The starting design is a 94-residue minibinder against carbon monoxide dehydrogenase subunit G from Paracoccaceae.

Target sequence, possibly a single domain: MNLTTRTRLDDCPADIYARLSDPARLAHLNDSMQVIPTDPDAWTVKAQMNGADVEADLVCTVREAPDRLIYQATAQGLVITLEFVLSEEGDGTDLTVVLDFAGASMKGKMLMQGLKLMAPKMQTGLDKMVYKLARPT

Starting binder sequence: EEEEEEDLTEEEREIVEVIEELFDAVLRFLRLFSPSFDEDAYPDDKEFRKSISLETRKKILRALLEAYAPAYGINVSPEKIDRLAAILLRRLAQ

Predicted structure:
């Protein structure tokens, strides 16, 4: 399953790239989320939601400053790929974000069948997440 | 006990338990993805579950049941899928 959003931002690509290259900013989006460094390009993301823990392994697989970032996460047998593509537009940035979900295990493939039915809600969530992540705190 | 639900076979009871866990995992994943935007509207998992229509919840359960059977080599008729989905909807409504 593949979701894409595009937005124009007033800041230059280098500034946007710097904000997106710090996954700890995810913790600012959700008080129940923790981003814990494990290696220079790897983190554990933990979220607790009213009696349930969700954990993901996150890695940065591509760093082509200031043009491109790729993160890959694995959780519950899903492989999640998040790609940021930045291009200069005037004094600002044209940002494209691609979010891809794939089932890597039997459980993950079953989860994917359920998640596909929620694609419109997930698209809305992606648009809002990108709006928040790409702006200054 | 309060488990006087339908006369489930042992196999059917195992299926219901697995699918219930998978359904909860789908919703938790969606909530993890969504809380950054809807935290004020859905402060807990029960409110988030209620935000998903009954028809959509039924469709998710059917999709999980239809994926489960081939993955484990189990032959589940459309009639059994409908029956198990109805049981699961009642269990998850609480």
């Amino acid at each position: 399953m593949n979701l894409t959003t595009r937005t124009r931002l007033d800041d230059c690509p280098a500034d946007i790239y710097a904000r997106l290259s710090d996954p700890a900013r995810l913790a600012h989006l959700n008080d129940s989320m923790q981003v814990i460094p494990t290696d220079p390009d790897a983190w554990t993301v933990k979220a607790q939601m009213n009696g349930a823990d969700v954990e993901a392994d996150l890695v940065c697989t591509v760093r082509e400053a200031p043009d491109r970032l790729i993160y890959q996460a694995t959780a519950q047998g899903l492989v999640i790929t998040l790609e940021f593509v930045l291009s200069e537009e005037g004094d600002g940035t044209d940002l494209t974000v691609v979010l891809d979900f794939a089932g890597a295990s039997m459980k993950g493939k079953m989860l994917m069948q359920g998640l596909k039915l929620m694609a419109p809600k997930m698209q809305t969530g992606l648009d809002k997440m990108v709006y928040k992540l790409a702006r200054p705190t | 006990e309060e488990e006087e639900e339908e006369d489930l076979t042992e196999e059917e009871r195992e299926i219901v338990e697995v699918i219930e866990e998978l359904f909860d995992a789908v919703l938790r994943f969606l909530r993890l993805f969504s809380p950054s935007f809807d935290e004020d509207a859905y402060p807990d998992d029960k409110e988030f579950r209620k935000s998903i229509s009954l028809e959509t919840r039924k469709k998710i359960l059917r999709a999980l049941l239809e994926a489960y059977a081939p993955a484990y080599g189990i032959n589940v008729s459309p009639e059994k899928i409908d029956r198990l989905a109805a049981i699961l909807l009642r269990r998850l409504a609480q």

The binder's second helix lays Leu22, Val26 and Leu30 along a helical stretch of the target that includes Leu111, Gly114 and Met118. Further along, binder Leu32 meets target Met49, and binder Phe33 sits against target Leu99, Met122 and Gly125. The binder's fourth helix covers target Met106, Met110, Gln113 and Leu117.

All structures and outcomes here are predicted by a model, and none comes from an experiment. Each trial mutates the parent, the best design so far. Residues belong to the binder unless marked as the target's.

## Trial 1: Position 32

Problem: What happens on changing leucine 32 to phenylalanine?

Solution: The variant comes out about level in the prediction, so the parent stays. The ring keeps leucine's contact with target Met49 and adds target Met33 and Ala47. However, Phe33 loses target Met122 and Asp45 loses target Met49, which may cancel the gain.

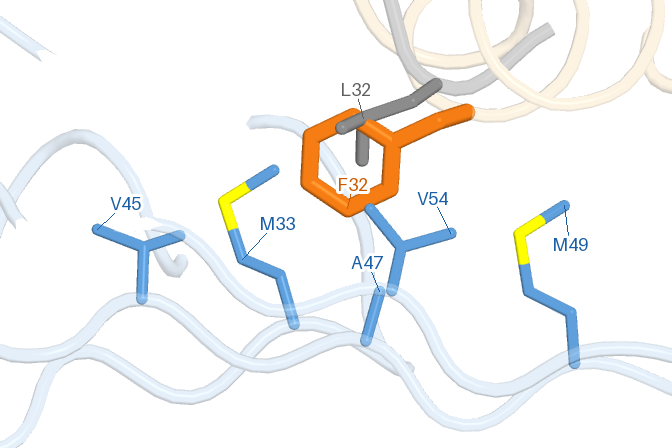
Leucine 32 to phenylalanine, with the old side chain gray, the new one orange, and target residues including Met33, Ala47 and Met49 blue. Here and below, any dashes link polar atoms that lie close in one sampled model; the discussion ignores those that don't recur across predictions.

## Trial 2: Positions 26, 32 and 39

Problem: How do valine 26 to alanine, leucine 32 to alanine and glutamate 39 to aspartate fare together?

Solution: They are far inferior by the score. Val26 rested against target Leu111 and Gly114, whereas alanine only grazes that helix. Ala32 trades target Met49 for target Val54, and Asp39 brushes target Lys128. Shrinking two hydrophobic side chains probably loosens the interface.

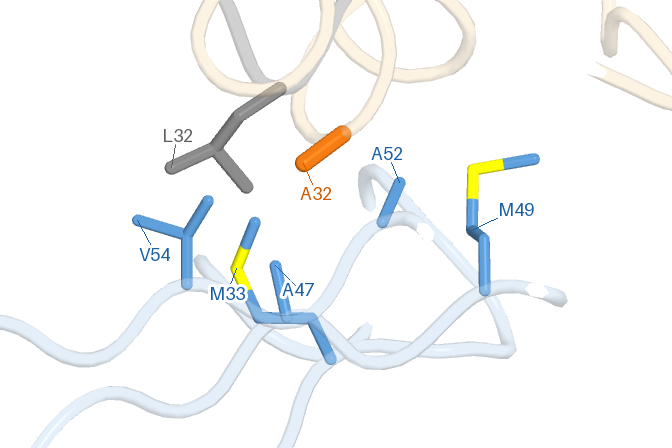
Leucine 32 to alanine, near target Met49 and Val54.

## Trial 3: Positions 32, 33 and 48

Problem: What follows from leucine 32 to histidine, phenylalanine 33 to lysine and phenylalanine 48 to glutamine?

Solution: The variant comes out far behind in the prediction and cannot be placed reliably. In the parent, Leu32 and Phe33 meet target methionines, and Phe48 leans on target Lys121. Polar replacements plausibly suit this surface poorly, especially if a charge is buried.

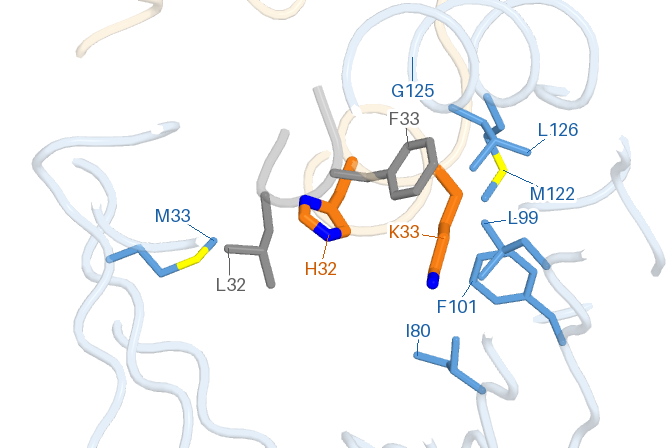
Phenylalanine 33 to lysine and leucine 32 to histidine, overlaid on the parent's pose near target Met33, Leu99 and Met122.

## Trial 4: Position 22

Problem: What does leucine 22 to lysine do?

Solution: By the score, it is far inferior. Leucine contacted target Lys107, Met110 and Leu111; lysine keeps only the methionine. The binder shifts, and Val26 leaves target Gly114. A positive charge probably fits badly on a hydrophobic patch beside another lysine.

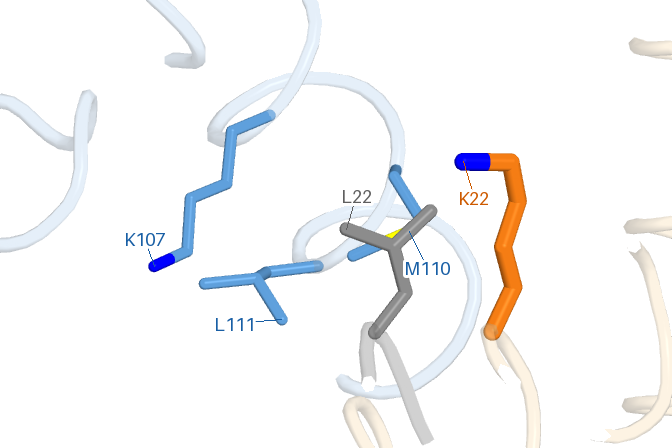
Leucine 22 to lysine, beside target Lys107, Met110 and Leu111.

## Trial 5: Positions 26, 44 and 67

Problem: Where do valine 26 to alanine, aspartate 44 to glutamate and alanine 67 to glycine leave the design?

Solution: It comes out behind in the prediction. Ala26 again only skims the target, Gly67 gives up alanine's close fit against target Met110 and Gln113, and Glu44 loses a faint contact with target Asn50. Thinner packing on both helices is a likely cause.

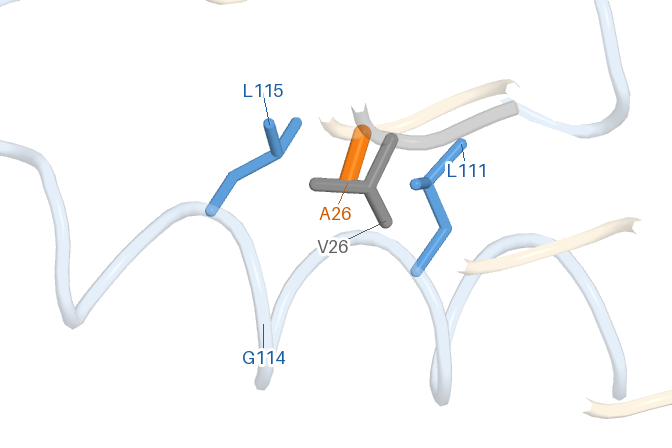
Valine 26 to alanine, facing target Leu111, Gly114 and Leu115.

## Trial 6: Positions 31, 33 and 48

Problem: What comes of arginine 31 to tyrosine, phenylalanine 33 to tyrosine and phenylalanine 48 to valine?

Solution: The combination is far inferior by the score, and its placement is uncertain. All three original residues touched the target, at Met49, Met122 and Lys121 among others. Tyr33 may push a hydroxyl into a nonpolar pocket, though its effect is not isolated.

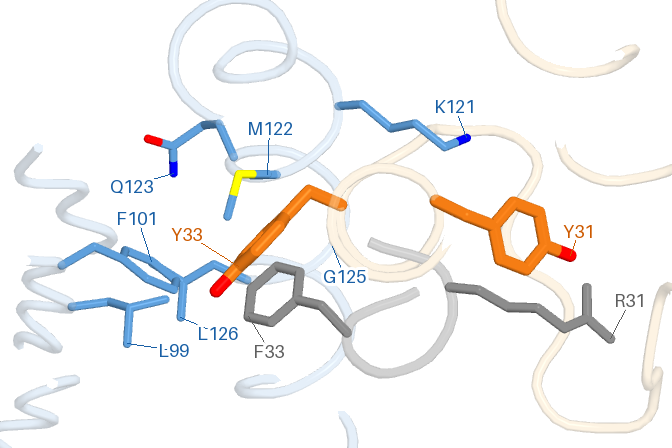
Phenylalanine 33 to tyrosine and arginine 31 to tyrosine, overlaid on the parent's pose near target Leu99, Phe101 and Met122.

## Trial 7: Positions 36, 44 and 59

Problem: How does the design respond to serine 36 to arginine, aspartate 44 to glutamate and lysine 59 to arginine?

Solution: It falls far behind in the prediction, with no dependable binding arrangement. Ser36 had no lasting target contact, while Asp44 and Lys59 only brushed target Asn50 and Leu117, respectively. These contacts do not explain the loss.

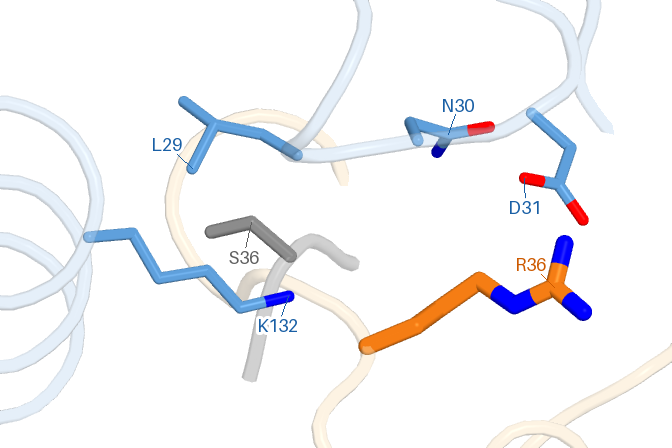
Serine 36 to arginine, near target Asn30, Asp31 and Lys132.

## Trial 8: Positions 33, 59 and 60

Problem: What is the effect of phenylalanine 33 to tyrosine, lysine 59 to glutamate and isoleucine 60 to methionine?

Solution: The result is far inferior by the score, and the model cannot settle on a pose. Tyr33 is again a suspect, but replacing Ile60, which lay against target Leu117 and Met118, or reversing the neighboring charge could also matter.

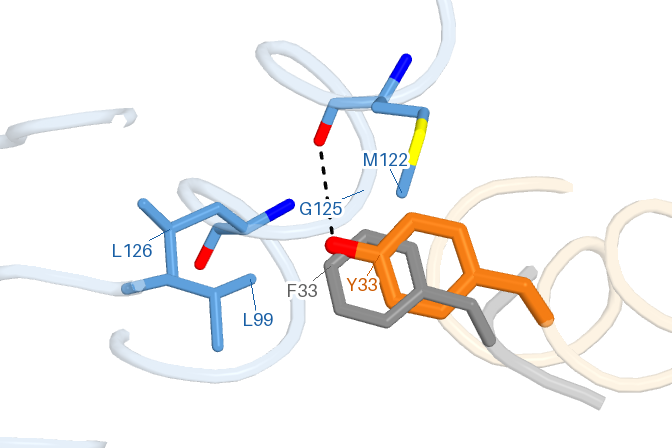
Phenylalanine 33 to tyrosine, among target Leu99, Met122, Gly125 and Leu126.

## Trial 9: Position 33

Problem: How does phenylalanine 33 to leucine fare alone?

Solution: It comes out far behind in the prediction, leaving no trustworthy pose. Leucine is still hydrophobic, so the pocket formed by target Leu99, Met122 and Gly125 seems to need the size or flat shape of the ring.

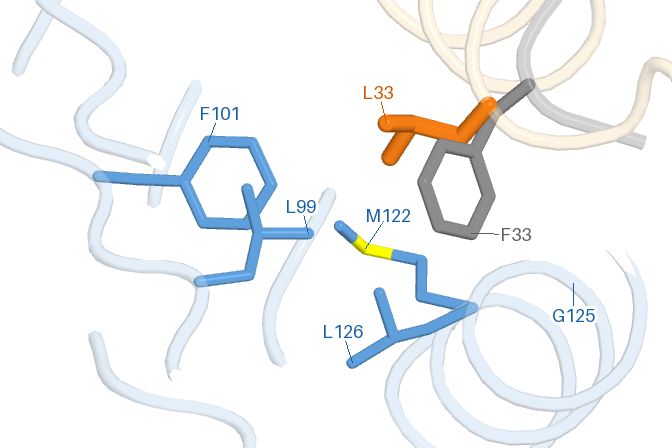
Phenylalanine 33 to leucine, among target Leu99, Phe101 and Met122.

## Trial 10: Position 39

Problem: What does glutamate 39 to serine do?

Solution: By the score it is roughly equal, and the parent is retained. Neither side chain holds a steady target contact from this loop, which may be why removing the charge matters little.

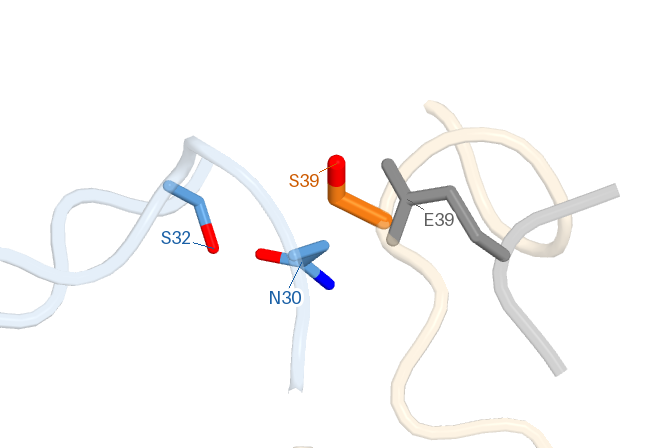
Glutamate 39 to serine near target Asn30 and Ser32, with the parent overlaid on the new pose.

## Trial 11: Positions 39, 56 and 63

Problem: What results from glutamate 39 to isoleucine, threonine 56 to serine and alanine 63 to glycine?

Solution: This variant is far inferior by the score. Ile39 reaches target Asn30 and Ser56 settles against target Met118, but Gly63 loses target Gln113 and Ala67 loses target Met110. Glycine may destabilize the fourth helix, outweighing the new contacts.

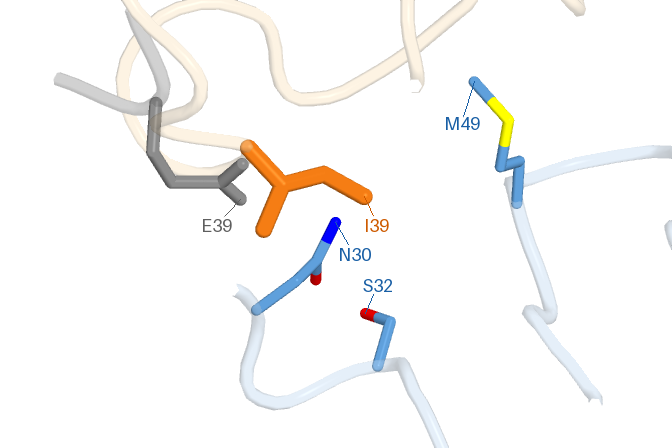
Glutamate 39 to isoleucine, near target Asn30, Ser32 and Met49.

## Trial 12: Positions 59, 63 and 64

Problem: How do lysine 59 to alanine, alanine 63 to serine and leucine 64 to aspartate compare with the parent?

Solution: They come out behind in the prediction. Position 59 still grazes target Leu117, while Ser63 has a lighter hold on target Gln113. Asp64 keeps leucine's faint contact with target Met110 but not target Gly114, and its charge is probably unwelcome there.

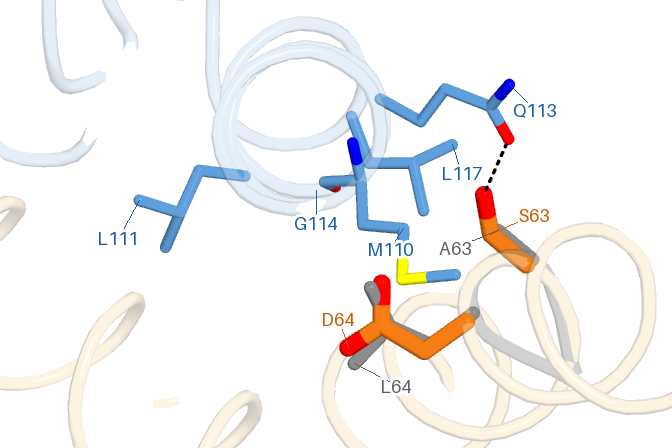
Alanine 63 to serine and leucine 64 to aspartate, facing target Met110, Gln113 and Leu117.

## Trial 13: Positions 39, 67 and 72

Problem: What happens with glutamate 39 to histidine, alanine 67 to tyrosine and tyrosine 72 to tryptophan?

Solution: The trio is inferior by the score. His39 gains a hydrogen bond to target Asn30, and Tyr67 keeps alanine's partners. Yet Trp72 loses target Met110 and Leu22 loses target Lys107, suggesting that the added bulk fits poorly.

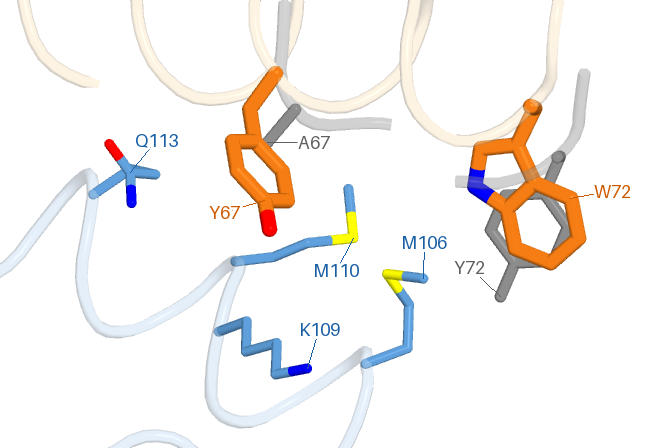
Alanine 67 to tyrosine and tyrosine 72 to tryptophan, beside target Met106, Met110 and Gln113.

## Trial 14: Positions 28, 31 and 52

Problem: What follows from arginine 28 to aspartate, arginine 31 to lysine and isoleucine 52 to histidine?

Solution: The prediction puts this variant far behind, without a reliable placement. Arg28 lightly touched target Met49, Arg31 lay against it, and Ile52 met target Met118. Losing cover over these methionines may contribute, but the mutations cannot be separated.

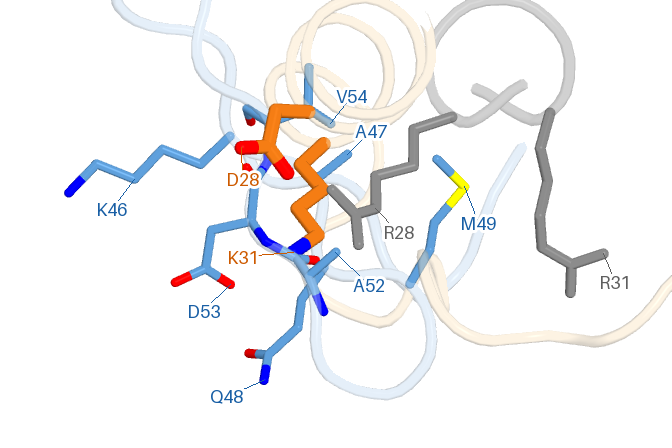
Arginine 28 to aspartate and arginine 31 to lysine, overlaid on the parent's pose near target Met49, Ala52 and Val54.

## Trial 15: Positions 25, 34 and 45

Problem: Where do alanine 25 to leucine, serine 34 to glutamate and aspartate 45 to phenylalanine leave the design?

Solution: It comes out ahead in the prediction, and all three mutations enter the new parent. Leu25 keeps target Leu111 and also reaches target Gln76. Glu34 turns a glancing contact with target Lys121 into a salt bridge. Phe45 loses target Met49 and only skims target Asn50. The extra packing or the charge pair could explain the gain, though neither is isolated.

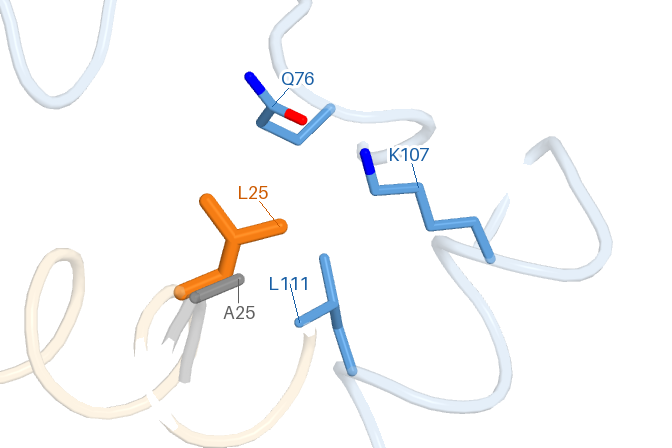
Alanine 25 to leucine, near target Gln76, Lys107 and Leu111.

## Trial 16: Position 30

Problem: What is the effect of leucine 30 to tyrosine?

Solution: Tyrosine is superior by the score and is carried forward. It meets target Met118 and Lys121, as leucine does in the parent. Elsewhere, Val26 gains target Leu115, Pro35 gains target Gly125 and Ile60 regains target Leu117, while Phe37 and Thr56 lose contacts. The ring may seat the helices more favorably.

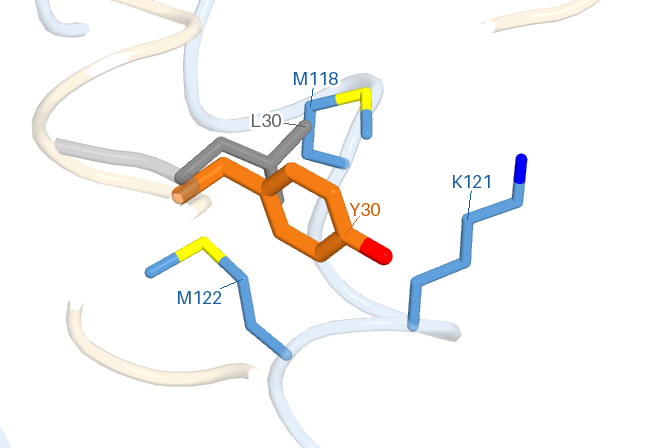
Leucine 30 to tyrosine, against target Met118, Lys121 and Met122.

## Trial 17: Position 30

Problem: How does tyrosine 30 to tryptophan fare?

Solution: Tryptophan comes out behind in the prediction, so Tyr30 stays. The larger ring still contacts target Met118 and Lys121, but Leu22 loses target Leu111 as Phe29 gains target Leu111 and Leu115. Its bulk may disturb the seating of the helix.

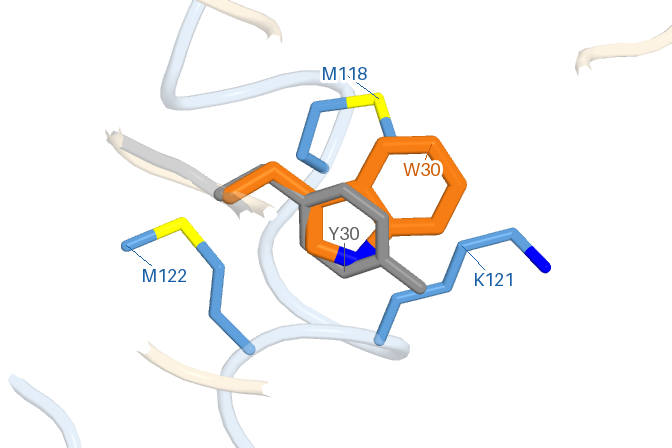
Tyrosine 30 to tryptophan, against target Met118, Lys121 and Met122.

## Trial 18: Positions 31, 35 and 40

Problem: What comes of arginine 31 to tryptophan, proline 35 to leucine and aspartate 40 to glutamate?

Solution: By the score, the variant is inferior. Trp31 keeps target Met49 but loses arginine's hydrogen bond to target Asn50, and Arg28 loses its bond to the backbone of target Met49. Leu35 exchanges packing against target Gly125 and Lys128 for a backbone hydrogen bond to target Asn30; position 40 remains uninvolved. The losses apparently outweigh the gains, which include a salt bridge from Asp38 to target Lys128.

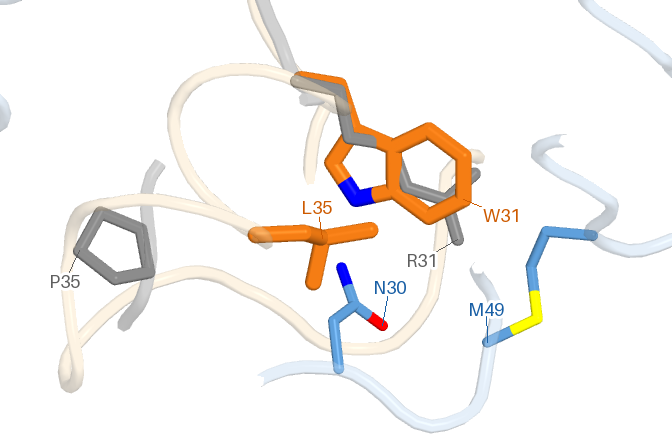
Proline 35 to leucine and arginine 31 to tryptophan near target Asn30 and Met49, with the parent overlaid on the new pose.

## The resulting design

The best design comes from trial 16 and is far superior to the start by the score, with a confidently predicted interface. It carries alanine 25 to leucine, leucine 30 to tyrosine, serine 34 to glutamate and aspartate 45 to phenylalanine.

Final sequence: EEEEEEDLTEEEREIVEVIEELFDLVLRFYRLFEPSFDEDAYPDFKEFRKSISLETRKKILRALLEAYAPAYGINVSPEKIDRLAAILLRRLAQ

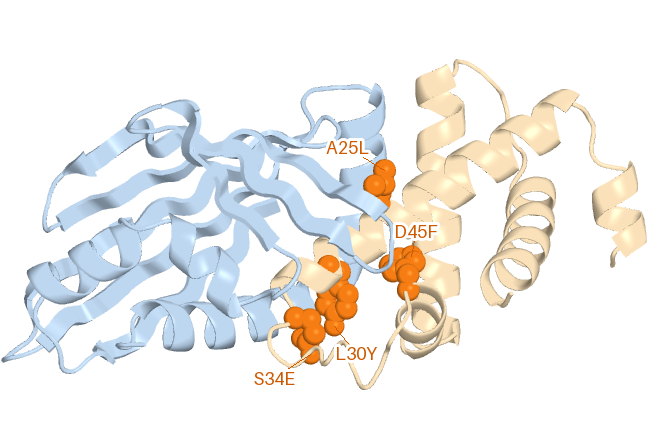
The final complex, with the target pale blue, the binder pale orange and the side chains that differ from the start as orange spheres.

## What this target wants

The predictions favor a closely fitted hydrophobic face on the binder's second helix. Single mutations give the clearest evidence: leucine over lysine at 22, beside target Leu111; phenylalanine over leucine at 33, against target Leu99 and Met122; and tyrosine over leucine or tryptophan at 30, against target Met118 and Lys121. Position 32 accepts leucine or phenylalanine.

Combined mutations suggest, less firmly, keeping Leu25 and Val26 against the target's helix, Arg28 and Arg31 hydrogen bonded around target Met49 and Asn50, and Ile60, Ala63, Ala67 and Tyr72 along the binder's fourth helix. Glu34 may help, although its salt bridge is not among the final design's main contacts.

Avoid charges on the hydrophobic face, smaller side chains at its center, tyrosine at 33 and glycine in the fourth helix. Designs with these features come out behind in the prediction, even when they gain contacts at the edge of the interface.